Mutating a nanobody against a YdaS family helix-turn-helix protein

The starting design is a nanobody that meets its target, a YdaS family helix-turn-helix protein from Nitrobacteraceae, mainly through its complementarity-determining regions (CDRs). All structures and binding effects described here are computed, not measured.

Target sequence: MSTEPNRTNDQIKSAALERAKLVCGGNTGLSTALAGLAAAARPPTPQAISQWKQIPAERVLAVEEVTKISRHLLRPDLYGRPNSAAIETIFNQVEAADGV

Starting nanobody: QVKLQQSGGGLVQPGGSLRLSCAASESISSFIVMGWYRQAPGNQRELVATINIDGNTYYADSVKGRFTISRDNAKNTVYLQMNNLEPGDTAVYYCNLLRLRGRYYISSYWGQGTQVTVSS

Folding the sequences together gives this model.
Amino acid sequence: MSTEPNRTNDQIKSAALERAKLVCGGNTGLSTALAGLAAAARPPTPQAISQWKQIPAERVLAVEEVTKISRHLLRPDLYGRPNSAAIETIFNQVEAADGV
Amino acid sequence: QVKLQQSGGGLVQPGGSLRLSCAASESISSFIVMGWYRQAPGNQRELVATINIDGNTYYADSVKGRFTISRDNAKNTVYLQMNNLEPGDTAVYYCNLLRLRGRYYISSYWGQGTQVTVSS
Repeated sequence: MSTEPNRTNDQIKSAALERAKLVCGGNTGLSTALAGLAAAARPPTPQAISQWKQIPAERVLAVEEVTKISRHLLRPDLYGRPNSAAIETIFNQVEAADGV
Repeated sequence: QVKLQQSGGGLVQPGGSLRLSCAASESISSFIVMGWYRQAPGNQRELVATINIDGNTYYADSVKGRFTISRDNAKNTVYLQMNNLEPGDTAVYYCNLLRLRGRYYISSYWGQGTQVTVSS
């Protein structure tokens, strides 16, 4: 009957980016985590990450690996949306950090 | 180095149709995501449509129901069929193909851009 909030792909990917930064300890933490992957040629700087409005397409799989946030949350516009429970979980995680 | 050659743009009246093509110099079956972006003057480049290797598609809300992305692996070509065009669809359209390199590495390849102008 009644449904959960209707999250857009833009809202999902923005929340996933915010969560990725939180999980790693901010822009510097995310940059450091990405630098630790052996396959990366040049990790993004904390300044570059601070300018992201969404995870760049080239970085999605690396960010998924270091954060364990699914590519479907990071870029639903590229990989398709995840189930609604996963969507609500990431919004709850972002709101909890923001609210307290 | 993958080369992407675009074609099919132009000037069209509102309500009209165009089909954009993006021909790759290598097999498109090696790309995990294929897509179209557009950029109007003064705006940031925005994602319009994608098709992934599994055949799943995504469309921006502004074009859903009017645009269709497709591919022809035999011709190594990705298409964007644009119907019921509106003046707000005026932009330079770019195809973008993503290839997995190693476990976490993605290479991104861009076409040269095709102007689409919708005006009466």

Residues are numbered sequentially along each chain, without an antibody numbering scheme. In CDR1, Ile32 and Val33 rest against target Tyr79. Framework Leu47 touches target Asp77, whose backbone forms a hydrogen bond with Thr50 of CDR2, and nearby Tyr58 reaches target Asn9 and Asp77. In CDR3, Leu98 meets target Ala57; Tyr104 lies across target Leu37, Ala62 and Glu65; and Tyr105 touches target Ala39 and Ala41. Ile106 sits against target Glu58 and Leu61, while Ser108 hydrogen-bonds to that same glutamate.

Each round makes one mutation in the template, meaning the best design so far, and compares the variant with it.

1. The Ser108→Glu variant is predicted to lose affinity for the target. In the template, this CDR3 serine touches and hydrogen-bonds to target Glu58, whereas the variant cannot be placed reliably. Exchanging a small hydroxyl group for a carboxylate probably sacrifices the bond and brings like charges together.

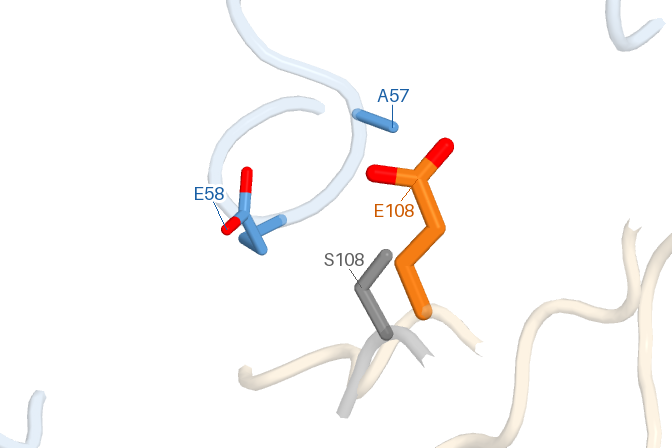
Ser108→Glu beside target Ala57 and Glu58, with the old side chain in gray, the new one in orange and target residues in blue. In every panel, a dashed line is a polar contact in that particular model; the text goes by what most predictions agree on, which may be fewer bonds.

2. The Asn52→Leu mutant, in CDR2, looks like a large step backward in predicted binding. The asparagine only grazes target Leu78 and Tyr79, yet with leucine no dependable complex emerges. Leucine would ordinarily suit such neighbors, so the contacts do not explain the result. The starting design remains the template.

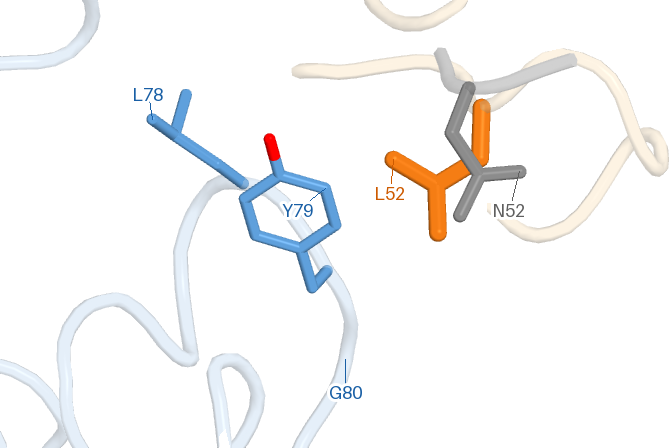
Asn52→Leu near target Leu78, Tyr79 and Gly80.

3. For Ile106→Leu, computed affinity improves over the template. Leucine keeps this CDR3 position against target Glu58 and Leu61 and adds a hydrogen bond between its own backbone and that of Glu58. Moving the side-chain branch one carbon farther out may let the main chains approach while preserving hydrophobic contact. Leu106 is carried forward.

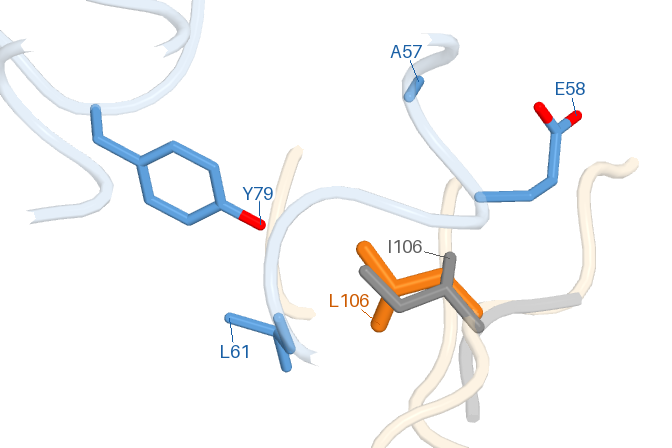
Ile106→Leu with target Ala57, Glu58, Leu61 and Tyr79.

4. The Leu98→Pro variant is expected to lose much of its affinity. Leu98, near the start of CDR3, lies against target Ala57, but the proline variant has no well-defined binding position. Proline shortens the hydrophobic reach and restricts the backbone, either of which could unsettle the loop.

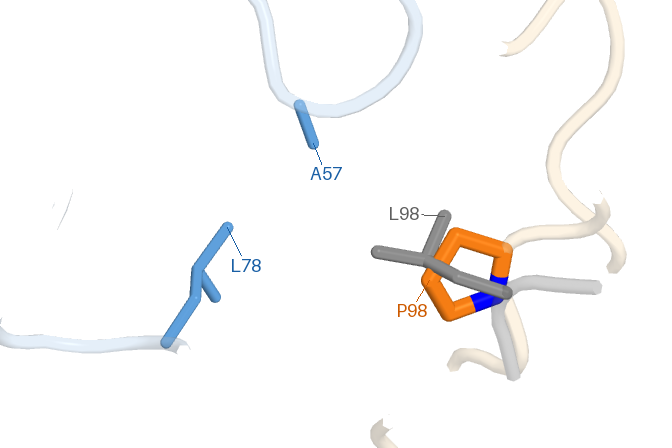
Leu98→Pro laid onto the template's pose, near target Ala57 and Leu78.

5. The Leu106→His mutant appears to be a major setback for modelled binding. Leucine supplies the backbone bond to target Glu58 and hydrophobic contact with target Leu61; with histidine, the pose becomes uncertain. A flat, polar ring is probably a poor substitute for an aliphatic group here.

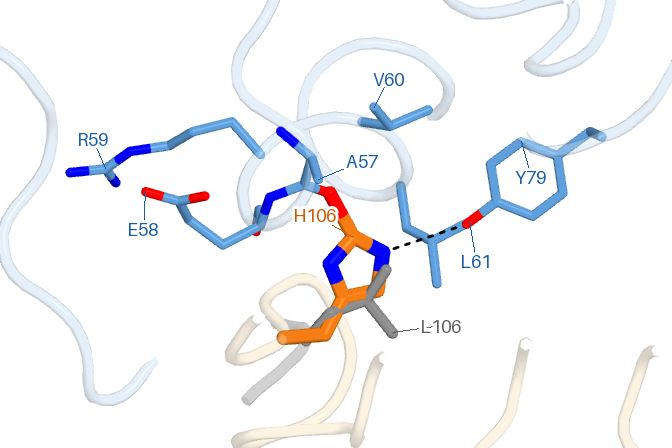
Leu106→His among target Ala57, Glu58, Leu61 and Tyr79.

6. With Ser108→Leu, predicted affinity falls below the template's. The hydrogen bond to target Glu58 disappears, and leucine touches target Ala57 instead. Elsewhere, nanobody Tyr37 gains contact with target Asp77 and a hydrogen bond to its backbone, Leu98 trades target Ala57 for Tyr79, and Val33 leaves target Leu78. The new contacts evidently do not compensate. Together with round 1, this suggests that the small hydroxyl side chain matters.

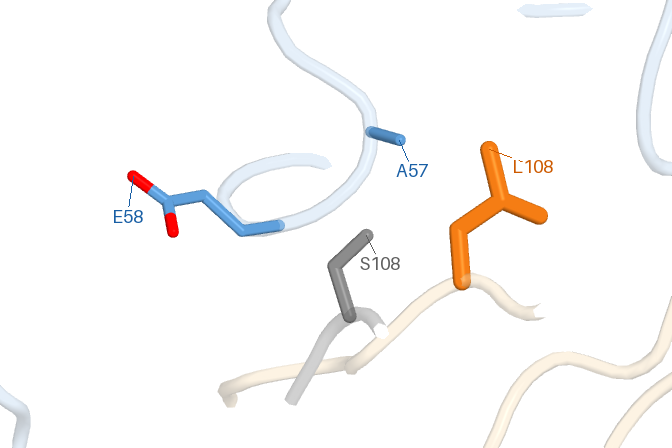
Ser108→Leu beside target Ala57 and Glu58.

7. The Tyr105→Arg variant is predicted to bind more weakly. The CDR3 tyrosine now rests against target Ala41 and Glu58, both of which arginine merely brushes, and neighboring Tyr104 loses a backbone hydrogen bond to target Ala62. No salt bridge to Glu58 appears despite the opposite charges. The ring may help hold this stretch of loop in place.

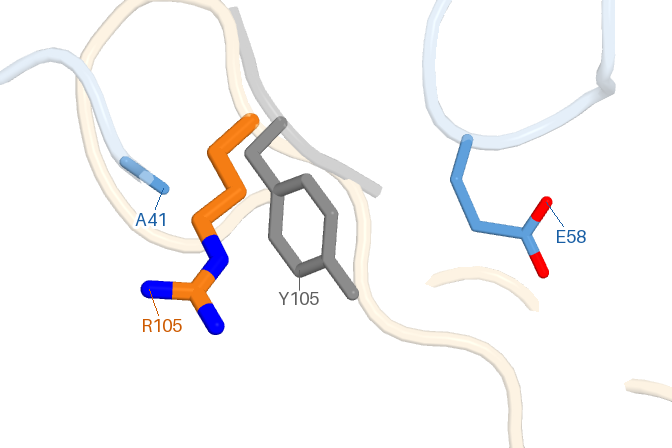
Tyr105→Arg near target Ala41 and Glu58.

8. The Leu98→Thr mutant looks far poorer in computed binding. Leucine touches target Ala57, while threonine leaves the complex without a trustworthy arrangement. Since threonine lacks proline's ring and also fares badly, the likelier common cause is the loss of leucine's hydrophobic bulk, which may support CDR3 itself.

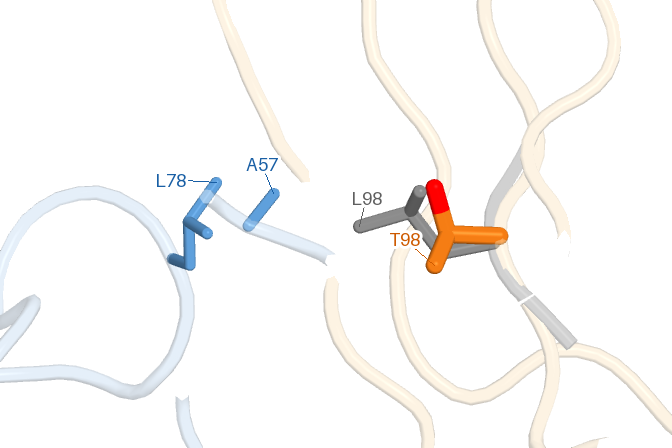
Leu98→Thr superimposed on the template's pose, near target Ala57 and Leu78.

9. For Tyr104→Lys, expected affinity drops sharply. This CDR3 tyrosine covers target Leu37, Leu61, Ala62 and Glu65, and its backbone bonds to that of Ala62. The lysine variant finds no convincing pose. Although lysine could in principle pair with Glu65, a slender, charged chain probably covers this largely nonpolar patch poorly.

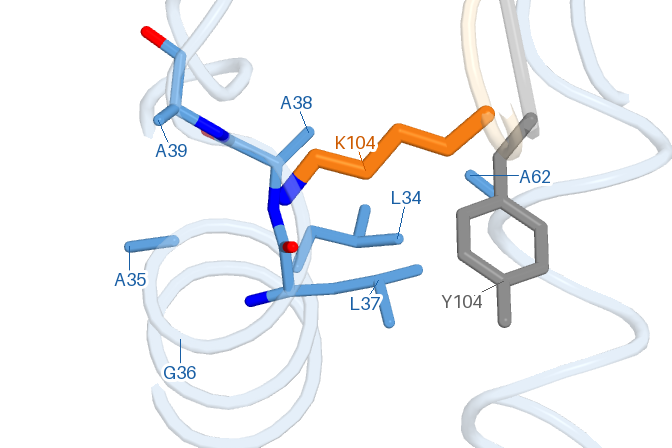
Tyr104→Lys laid onto the template's pose, near target Leu37, Ala39 and Ala62.

10. The Tyr104→Gly variant is predicted to give up affinity. Glycine keeps the backbone hydrogen bond with target Ala62 but loses the packing against target Leu37, Leu61, Ala62 and Glu65. Nanobody Arg103 gains a salt bridge to Glu65, which may soften the loss. The ring thus seems to contribute something that the main chain alone cannot.

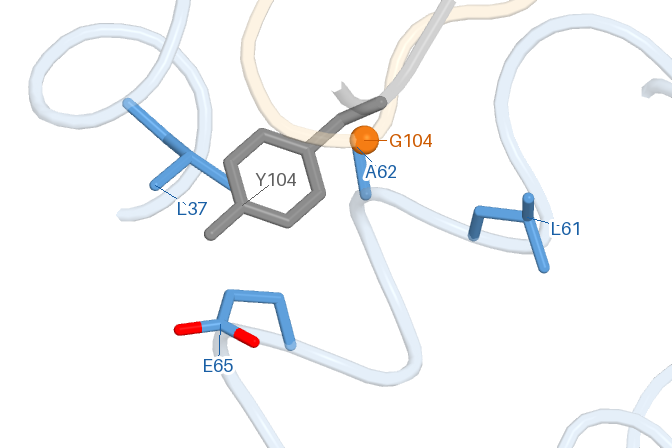
Tyr104→Gly with target Leu37, Leu61, Ala62 and Glu65.

11. The Asn52→Leu mutant, now made on the template carrying Leu106, looks like an improvement in predicted binding. Where asparagine skims target Leu78 and Tyr79, leucine settles against Tyr79. Nanobody Tyr58 also gains contact with Tyr79 and a hydrogen bond to its backbone, and Leu47 replaces Val33 against target Leu78. Only residue 106 distinguishes this variant from that of round 2, so the benefit appears to depend on context, perhaps on a better-anchored CDR3. Leu52 joins the template.

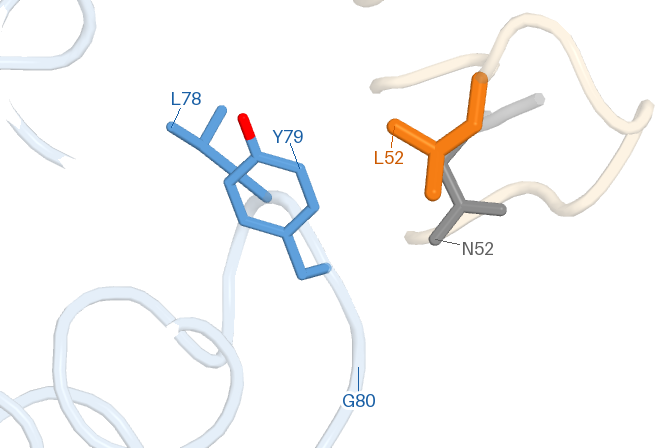
Asn52→Leu in the Leu106 background, near target Leu78, Tyr79 and Gly80.

12. With Tyr58→Val, modelled affinity rises above the template's. The CDR2 tyrosine touches target Tyr79 and Gly80 and hydrogen-bonds to the Tyr79 backbone. Valine gives up that bond, keeps the packing and adds contact with target Asp77. A compact side chain may fit this surface more closely, outweighing the lost bond. Val58 is retained alongside Leu52 and Leu106.

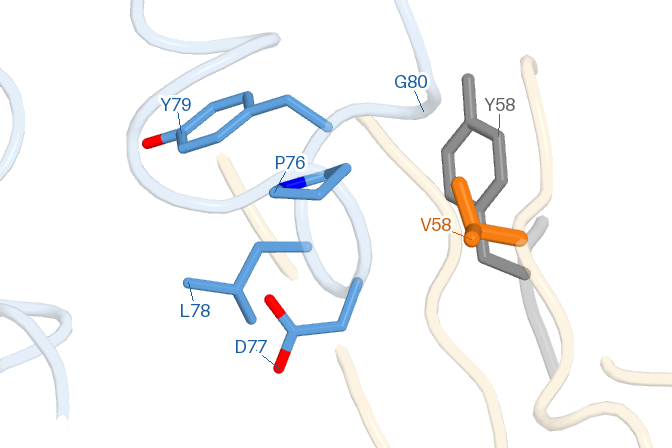
Tyr58→Val beside target Asp77, Tyr79 and Gly80.

13. The Tyr104→Pro variant is expected to bind far more weakly. Tyrosine spans target Leu37, Leu61, Ala62 and Glu65, with a backbone bond to Ala62; the proline variant cannot be positioned with confidence. Like glycine, proline removes the aromatic ring, but it also constrains the main chain and may prevent the bond that glycine preserves.

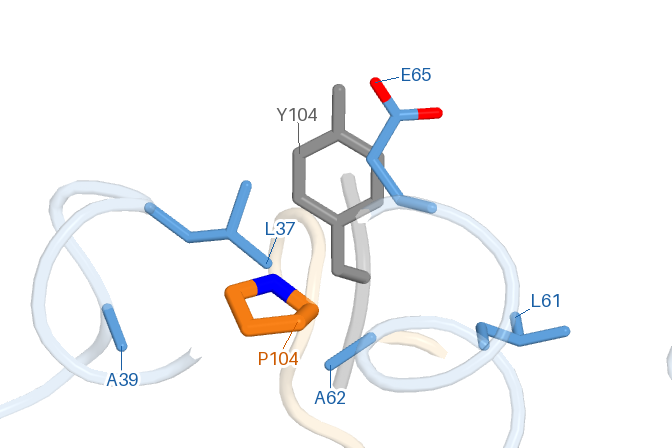
Tyr104→Pro overlaid on the template's pose, near target Leu37, Leu61, Ala62 and Glu65.

14. The Leu106→Gln mutant amounts to a large decline in predicted binding. Glutamine still reaches target Leu61 but loses both the packing and the backbone bond with target Glu58. Nanobody Leu98 regains contact with target Ala57, to little apparent effect. As glutamine is roughly leucine's size, its polar amide or different shape is the probable cause.

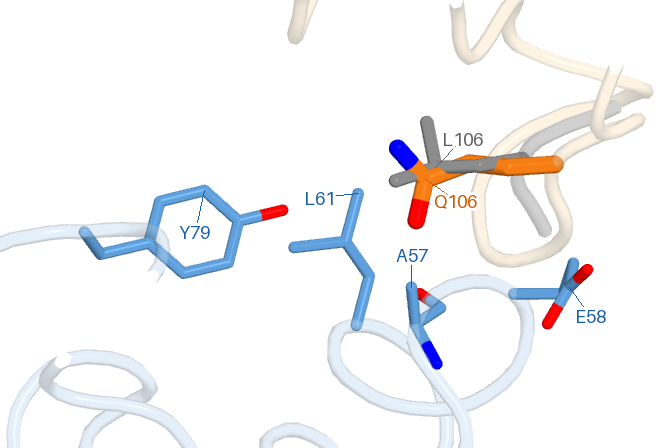
Leu106→Gln with target Ala57, Glu58, Leu61 and Tyr79.

15. For Leu106→Glu, computed affinity is greatly diminished. Leucine's secure seat against target Glu58 and Leu61 gives way to an unresolved pose. A carboxylate here would lie between a like charge and a hydrophobic side chain. Taken with histidine and glutamine, the result points to a need for nonpolar character.

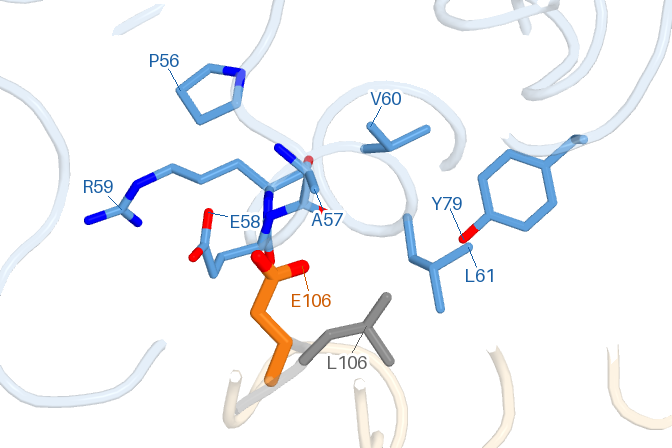
Leu106→Glu laid onto the template's pose, among target Glu58, Arg59, Leu61 and Tyr79.

16. The Tyr105→Lys variant is predicted to lose affinity. In this template, tyrosine leans against target Arg59, whereas lysine makes no consistent contact with the target. The backbone bond from Tyr104 to target Ala62 is lost, just as with arginine. Repulsion from Arg59 may contribute, but the shared loss suggests that the ring steadies the neighboring backbone.

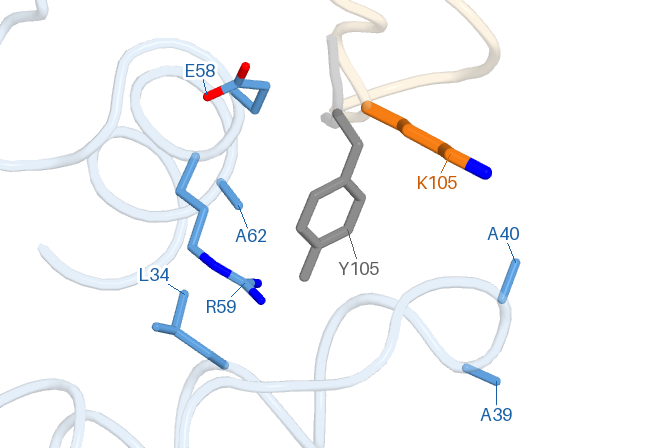
Tyr105→Lys near target Glu58, Arg59 and Ala62.

17. The Tyr104→Trp mutant looks about even with the template in predicted binding. Tryptophan keeps the contacts with target Leu37, Ala62 and Glu65 and the backbone bond to Ala62. It loses target Leu61, while nanobody Arg101 gains contact with target Ala40. A different aromatic ring apparently serves as well, but with no clear advantage the template keeps tyrosine.

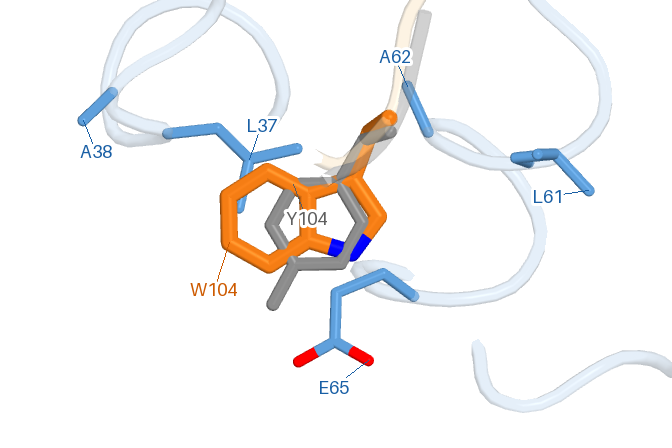
Tyr104→Trp with target Leu37, Leu61, Ala62 and Glu65.

The best design is the template from round 12, carrying Asn52→Leu, Tyr58→Val and Ile106→Leu. It is predicted to bind far better than the starting nanobody, and its interface is modelled with confidence.

Final nanobody: QVKLQQSGGGLVQPGGSLRLSCAASESISSFIVMGWYRQAPGNQRELVATILIDGNTVYADSVKGRFTISRDNAKNTVYLQMNNLEPGDTAVYYCNLLRLRGRYYLSSYWGQGTQVTVSS

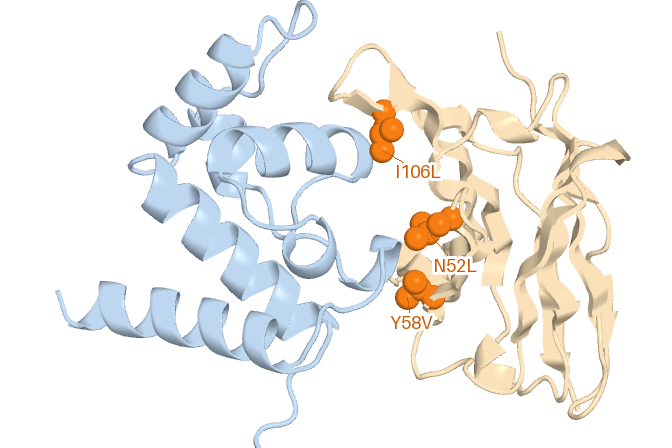
The final complex, with the target in pale blue, the nanobody in pale orange and the side chains that differ from the start as orange spheres.

The predictions favor a binder that covers two patches of this target. On the helical surface formed by target Leu37 and the stretch from Ala57 to Glu65, they favor CDR3 with tyrosine or tryptophan at 104, tyrosine at 105, leucine at 106 and serine at 108. This arrangement combines packing with backbone hydrogen bonds to target Ala62 and Glu58 and a further bond from the serine to Glu58. Leucine is also preferred at nanobody position 98, although it is not among the final contacts and may act by supporting the loop.

On the second patch, target Asp77 to Gly80, the predictions favor aliphatic side chains: leucine at nanobody position 52, provided Leu106 is present, and compact valine at 58. Nanobody Val33, Leu47 and Thr50 complete this surface but are not varied.

The nanobody substitutions to avoid, by these predictions, are proline or threonine at 98; lysine, glycine or proline at 104; positive charges at 105; polar or charged side chains at 106; and glutamate or leucine at 108. Although the site displays several acidic residues, none of the positive charges tried is predicted to help, and the computed gains all come from well-fitted hydrophobic side chains.